The binder covers a surface of β-strands and adjoining loops, where nonpolar side chains lie among acidic and basic ones. This surface belongs to the lipoyl-binding domain of the probable glycine cleavage system H protein from Korarchaeum cryptofilum, and the binder is a nanobody (VHH) of 122 residues.

Target sequence: RAIIGITSYAIEQLGDITFLEVKPKGTLIKKGEVLGVVESSKTTEKIYAPVSGEIVEINRDCGVVEEGSSEVPIGLEKIVEDPYEEGWIVVLE

Starting nanobody: QVQLQESGGGLVQPGGSLRLSCAASGFTVYDANMSWVRQAPGEGREWVSRIYRKSDSTYYADSVKGRFTIARDNVKNTLYLLMDSLKSDDTAVYYCARLAYDSETGEPIYYWGQGTQVTVSS

All structures and binding outcomes here are computed, and none comes from an experiment. Residues are numbered sequentially along each chain, not by an antibody scheme. Each mutant is made from, and compared with, the best design so far, called the incumbent.

True or false: with Y59L and L99Y, the nanobody no longer binds as well as the starting design.

Prediction: True, it binds far less well. Beforehand, Tyr59 in CDR2 rests against the target's Thr18, and Leu99 in CDR3 just grazes the target's Phe19, Glu21, Val37 and Glu39. The mutant has no reliable modelled position, so neither change can be singled out.

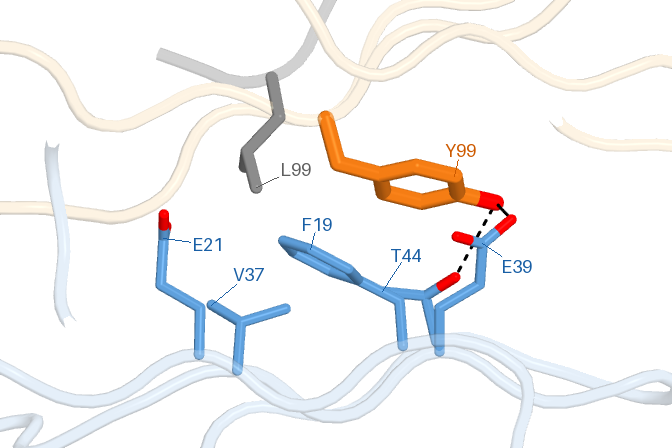
L99Y beside target Phe19, Glu21, Val37 and Glu39, with the old side chain gray, the new one orange and target residues blue. Here and below, any dashes link polar atoms that lie close in one sampled model; the text counts only contacts that most of the models share.

How does predicted affinity respond to Y101W?

Prediction: It rises sharply, and this mutant becomes the incumbent. Tyr101 in CDR3 hydrogen-bonds to the target's Glu21 and lies against its Glu67. Tryptophan keeps both interactions and also presses on target Glu21, Lys23, Val34, Gly36 and Val37, so its larger ring probably helps by covering more surface while still donating a hydrogen bond. Elsewhere, binder Ser35 gains a hydrogen bond to target Glu39, and binder Leu99 settles against target Phe19.

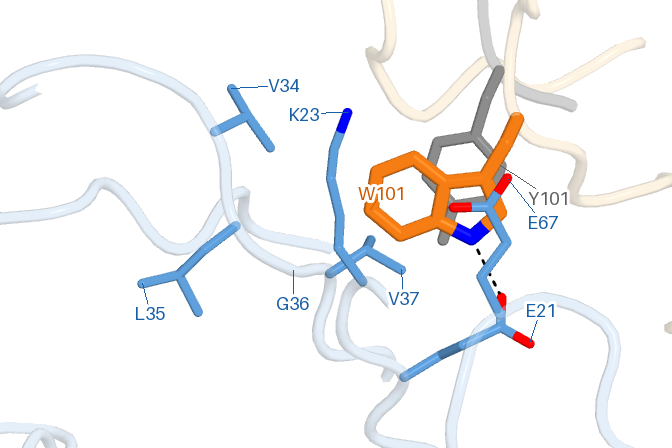
Y101W among target Glu21, Lys23, Val34, Gly36, Val37 and Glu67.

Would R53K with G106R strengthen the nanobody's grip?

Prediction: Yes, binding strengthens, and both changes carry forward. In CDR2, Arg53 hydrogen-bonds to the backbone of target Gly68 and Ser69, whereas lysine reaches only Ser69. In CDR3, Arg106 keeps glycine's backbone hydrogen bond to target Lys23 but brings a like charge near it. These contacts do not explain the gain.

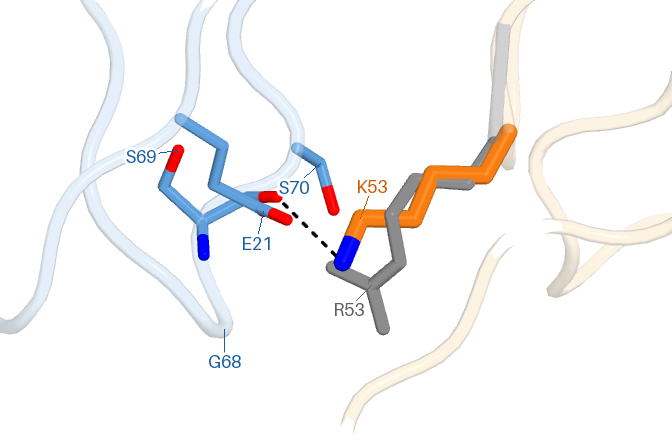
R53K beside target Gly68, Ser69 and Ser70.

In which direction do N33V and R50M together shift affinity?

Prediction: Downward, and steeply. Asn33 in CDR1 and Arg50 in CDR2 both lean on the target's Phe19, and Arg50 forms a salt bridge with its Glu39. The mutant cannot be placed with confidence. Methionine has no charge to sustain that bridge, a plausible cause, though Val33 may contribute.

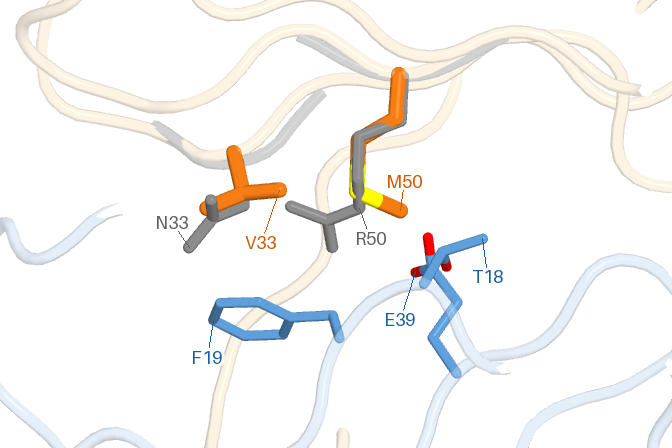
R50M and N33V, laid onto the earlier design's pose, near target Thr18, Phe19 and Glu39.

True or false: with S35R and Y110K, binding falls short of the incumbent's.

Prediction: True, by a wide margin. Ser35 in CDR1 and Tyr110 in CDR3 each hydrogen-bond to target Glu39, and Tyr110 also touches target Thr44. Positive charges might seem suited to a glutamate, yet no dependable complex emerges. The long side chains may crowd a site that binder Arg50 already serves.

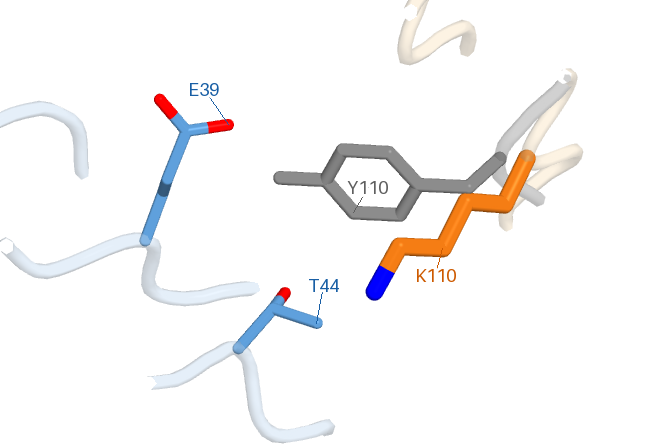
Y110K, laid onto the earlier design's pose, near target Glu39 and Thr44.

What happens to predicted affinity with R106G?

Prediction: It falls, so Arg106 stays. Both residues make the backbone hydrogen bond to target Lys23, and glycine even removes the nearby like charge. This reversal shows that arginine contributes, although these contacts do not reveal why.

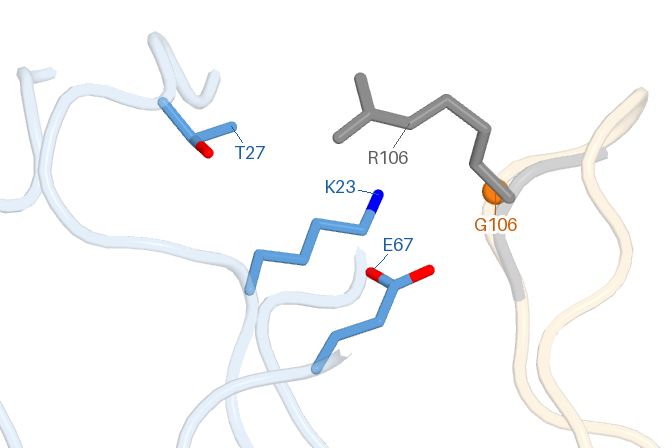
R106G near target Lys23, Thr27 and Glu67.

Would R50S with S57L tighten the hold on the target?

Prediction: No, the hold weakens greatly. In the incumbent's CDR2, Arg50 engages target Phe19 and Glu39, while Ser57 sits against target Val72. The mutant's placement is uncertain. Serine is short and neutral, so the missing salt bridge is again a suspect, but the added bulk at 57 cannot be excluded.

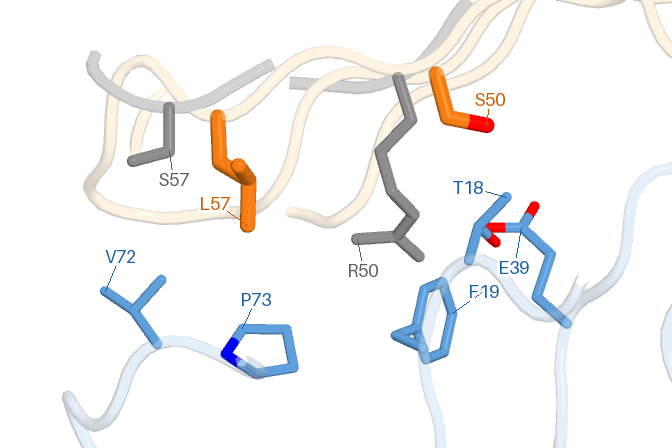
R50S and S57L with target Phe19, Glu39, Val72 and Pro73.

Which way does K53R move affinity?

Prediction: Neither way; affinity is likely about the same, and Lys53 stays. Arginine regains the hydrogen bond to the backbone of target Gly68 alongside that to Ser69. Either long, basic side chain appears adequate for this loop.

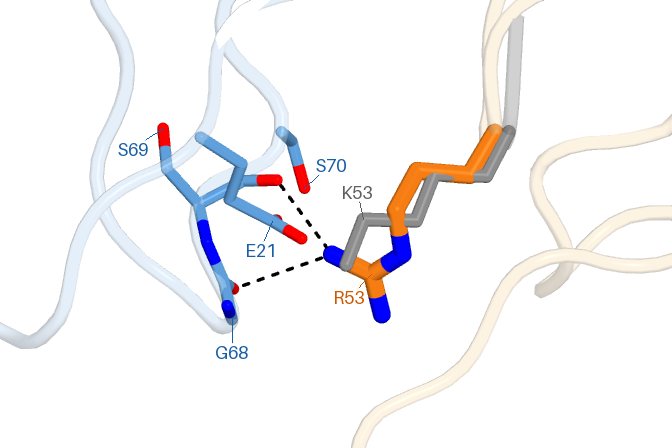
K53R beside target Gly68, Ser69 and Ser70.

True or false: with L99R, the nanobody no longer matches the incumbent.

Prediction: True, it binds much less well. Leu99 nestles against target Phe19 and Val37. Arginine keeps Val37 and forms salt bridges with target Glu21 and Glu39, but leaves Phe19, while binder Ser35 and Trp47 lose contacts with Glu39. The new ion pairs apparently cannot repay the lost packing and the cost of burying a charge.

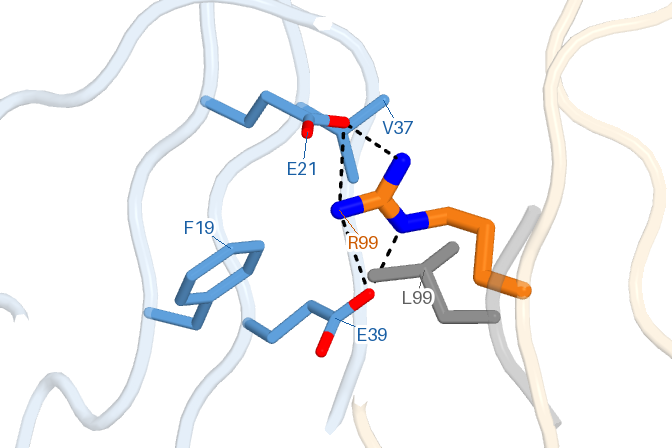
L99R among target Phe19, Glu21, Val37 and Glu39.

What effect does R106W have on predicted affinity?

Prediction: It falls a long way. Tryptophan spreads over target Val22, Lys23, Val34, Gly36 and Glu67, but lacks the backbone hydrogen bond to Lys23 that arginine and glycine both make. Binder Glu107 also slips off target Val34, suggesting that the ring fits only by disturbing CDR3.

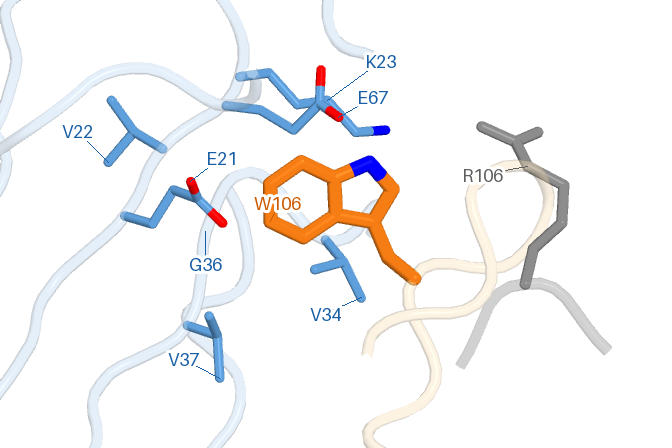
R106W, with the old binder laid onto the new pose, near target Val22, Lys23, Val34, Gly36 and Glu67.

Would Y59T with W101H strengthen binding?

Prediction: No, it weakens, and the nanobody sits differently on the target. Tyr59 hydrogen-bonds to target Asp16 and touches Thr18, whereas Thr59 meets target Glu67. His101 leaves tryptophan's site around target Glu21 and Lys23 to touch target Thr18 and hydrogen-bond to its backbone. One or both larger rings probably help set the orientation.

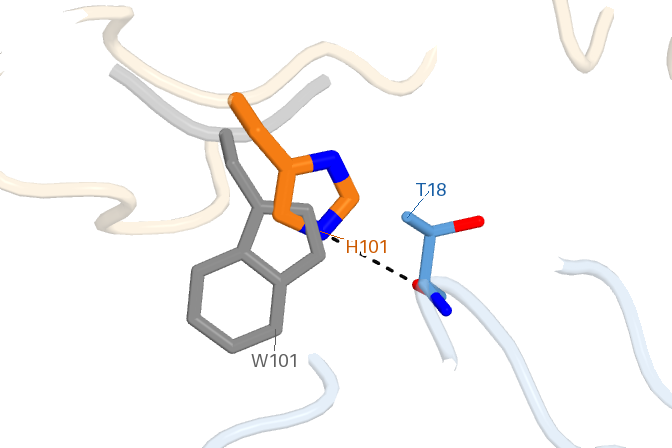
W101H, with the old binder laid onto the new pose, beside target Thr18.

In which direction do K54G and Y110T shift affinity?

Prediction: Upward, and this mutant becomes the incumbent. Lys54 in CDR2 touches target Ser70, while glycine has no lasting contact. Thr110 gives up tyrosine's hydrogen bond to target Glu39 and only brushes Thr44. Binder Leu99 now packs against both of those residues, though binder Ser35 loses its bond to Glu39. Smaller side chains may let the leucine seat better, but neither change is tested alone.

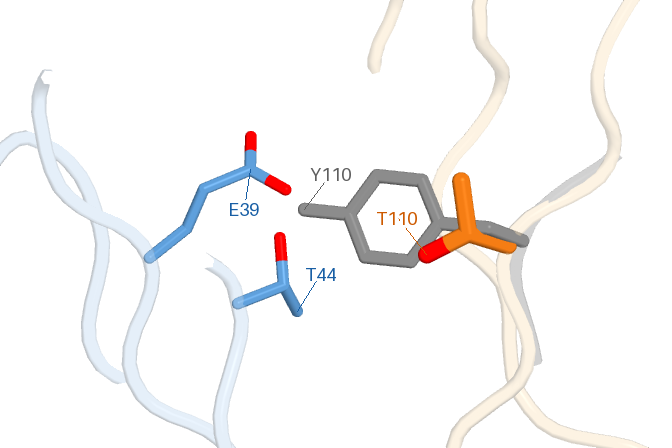
Y110T near target Glu39 and Thr44.

True or false: L99N leaves the nanobody binding less well than the incumbent.

Prediction: True, far less well. Asparagine trades leucine's packing against target Phe19, Val37, Glu39 and Thr44 for a hydrogen bond to Glu39. The two side chains are similar in size, which points to nonpolar character as what matters here.

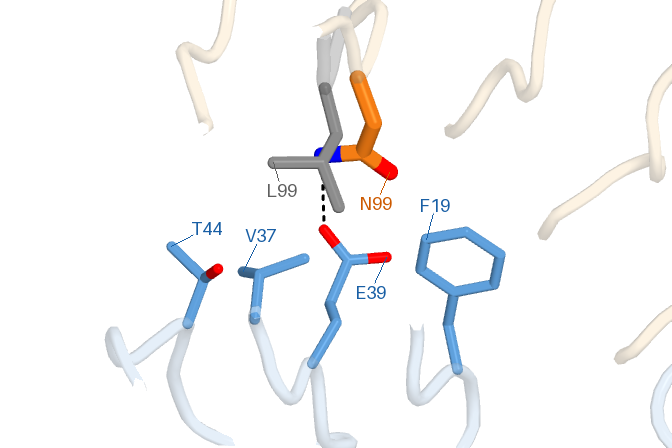
L99N among target Phe19, Val37, Glu39 and Thr44.

How does R50L alter predicted affinity?

Prediction: It drops sharply, and no trustworthy bound arrangement appears. Leucine could in principle replace arginine's packing against target Phe19, but not its salt bridge with target Glu39. This single change isolates the importance of Arg50, probably for its charge and reach.

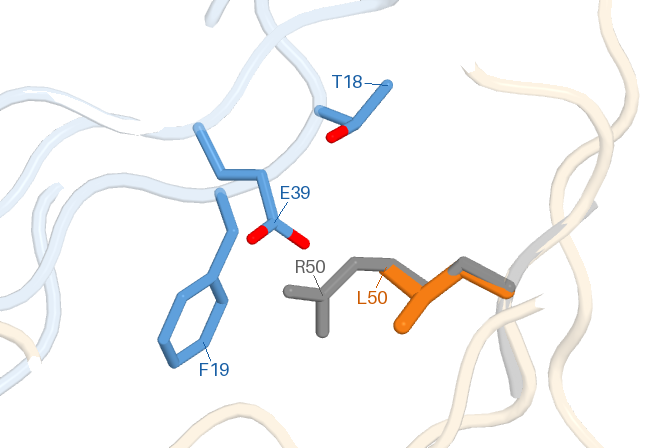
R50L, laid onto the earlier design's pose, near target Thr18, Phe19 and Glu39.

Would S57A with L99T improve the grip?

Prediction: No, the grip is much weaker. Ala57 touches target Val72 as serine does. Thr99 touches and hydrogen-bonds to target Glu39 but loses leucine's contacts with Phe19, Val37 and Thr44, and binder Trp47 lets go of Glu39. Position 99 is the likelier cause, given the asparagine result.

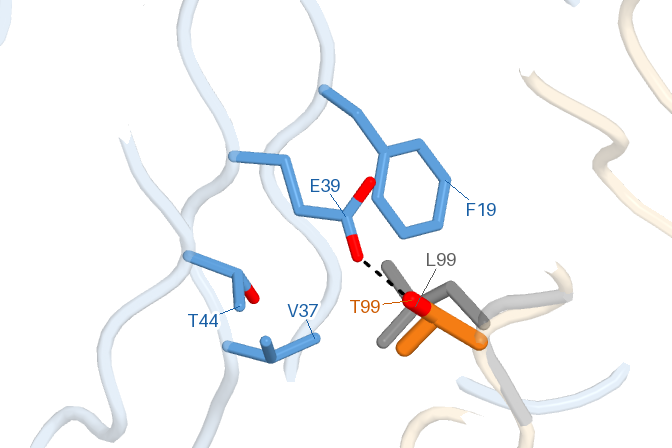
L99T among target Phe19, Val37, Glu39 and Thr44.

Which way do W101Y and E107A together move affinity?

Prediction: Far downward, with no convincing placement on the target. The incumbent's Trp101 covers target Glu21, Lys23, Gly36 and Glu67, while its Glu107, also in CDR3, touches target Val34 and forms a salt bridge with Lys46. Tyrosine has already fared worse at 101, so the cost of losing that bridge remains unclear.

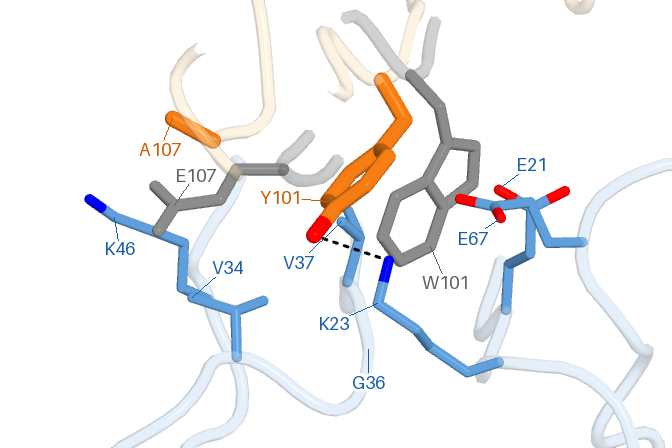
W101Y and E107A with target Glu21, Lys23, Val34, Lys46 and Glu67.

The best design overall carries R53K, K54G, Y101W, G106R and Y110T. It is predicted to bind far better than the start, with a confidently modelled interface.

Final nanobody: QVQLQESGGGLVQPGGSLRLSCAASGFTVYDANMSWVRQAPGEGREWVSRIYKGSDSTYYADSVKGRFTIARDNVKNTLYLLMDSLKSDDTAVYYCARLAWDSETREPITYWGQGTQVTVSS

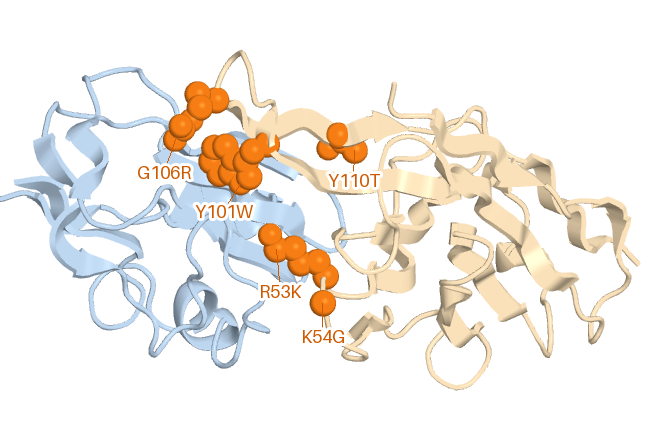
The whole final complex, with the target pale blue, the binder pale orange and side chains that differ from the start as orange spheres.

The predictions favor a binder built around three side chains on the target's strands: arginine at 50, to lie on Phe19 and pair with Glu39; nonpolar leucine at 99, against Phe19 and Val37; and tryptophan at 101, to hydrogen-bond to Glu21 and cover its neighbors. They also prefer arginine at 106, which in the final model bonds through its backbone to target Lys23 and forms a salt bridge with target Glu67. Lysine or arginine serves at 53, and glycine at 54 with threonine at 110 is favored as a pair.

Around this core, the modelled binder keeps framework Trp47 against target Glu39 and the Ser41 loop, Tyr59 at target Asp16, and Glu107 at target Lys46, though none is tested alone. The predictions argue against polar or charged residues at 99, neutral ones at 50, smaller rings at 101 and tryptophan at 106, even where such changes offer new contacts.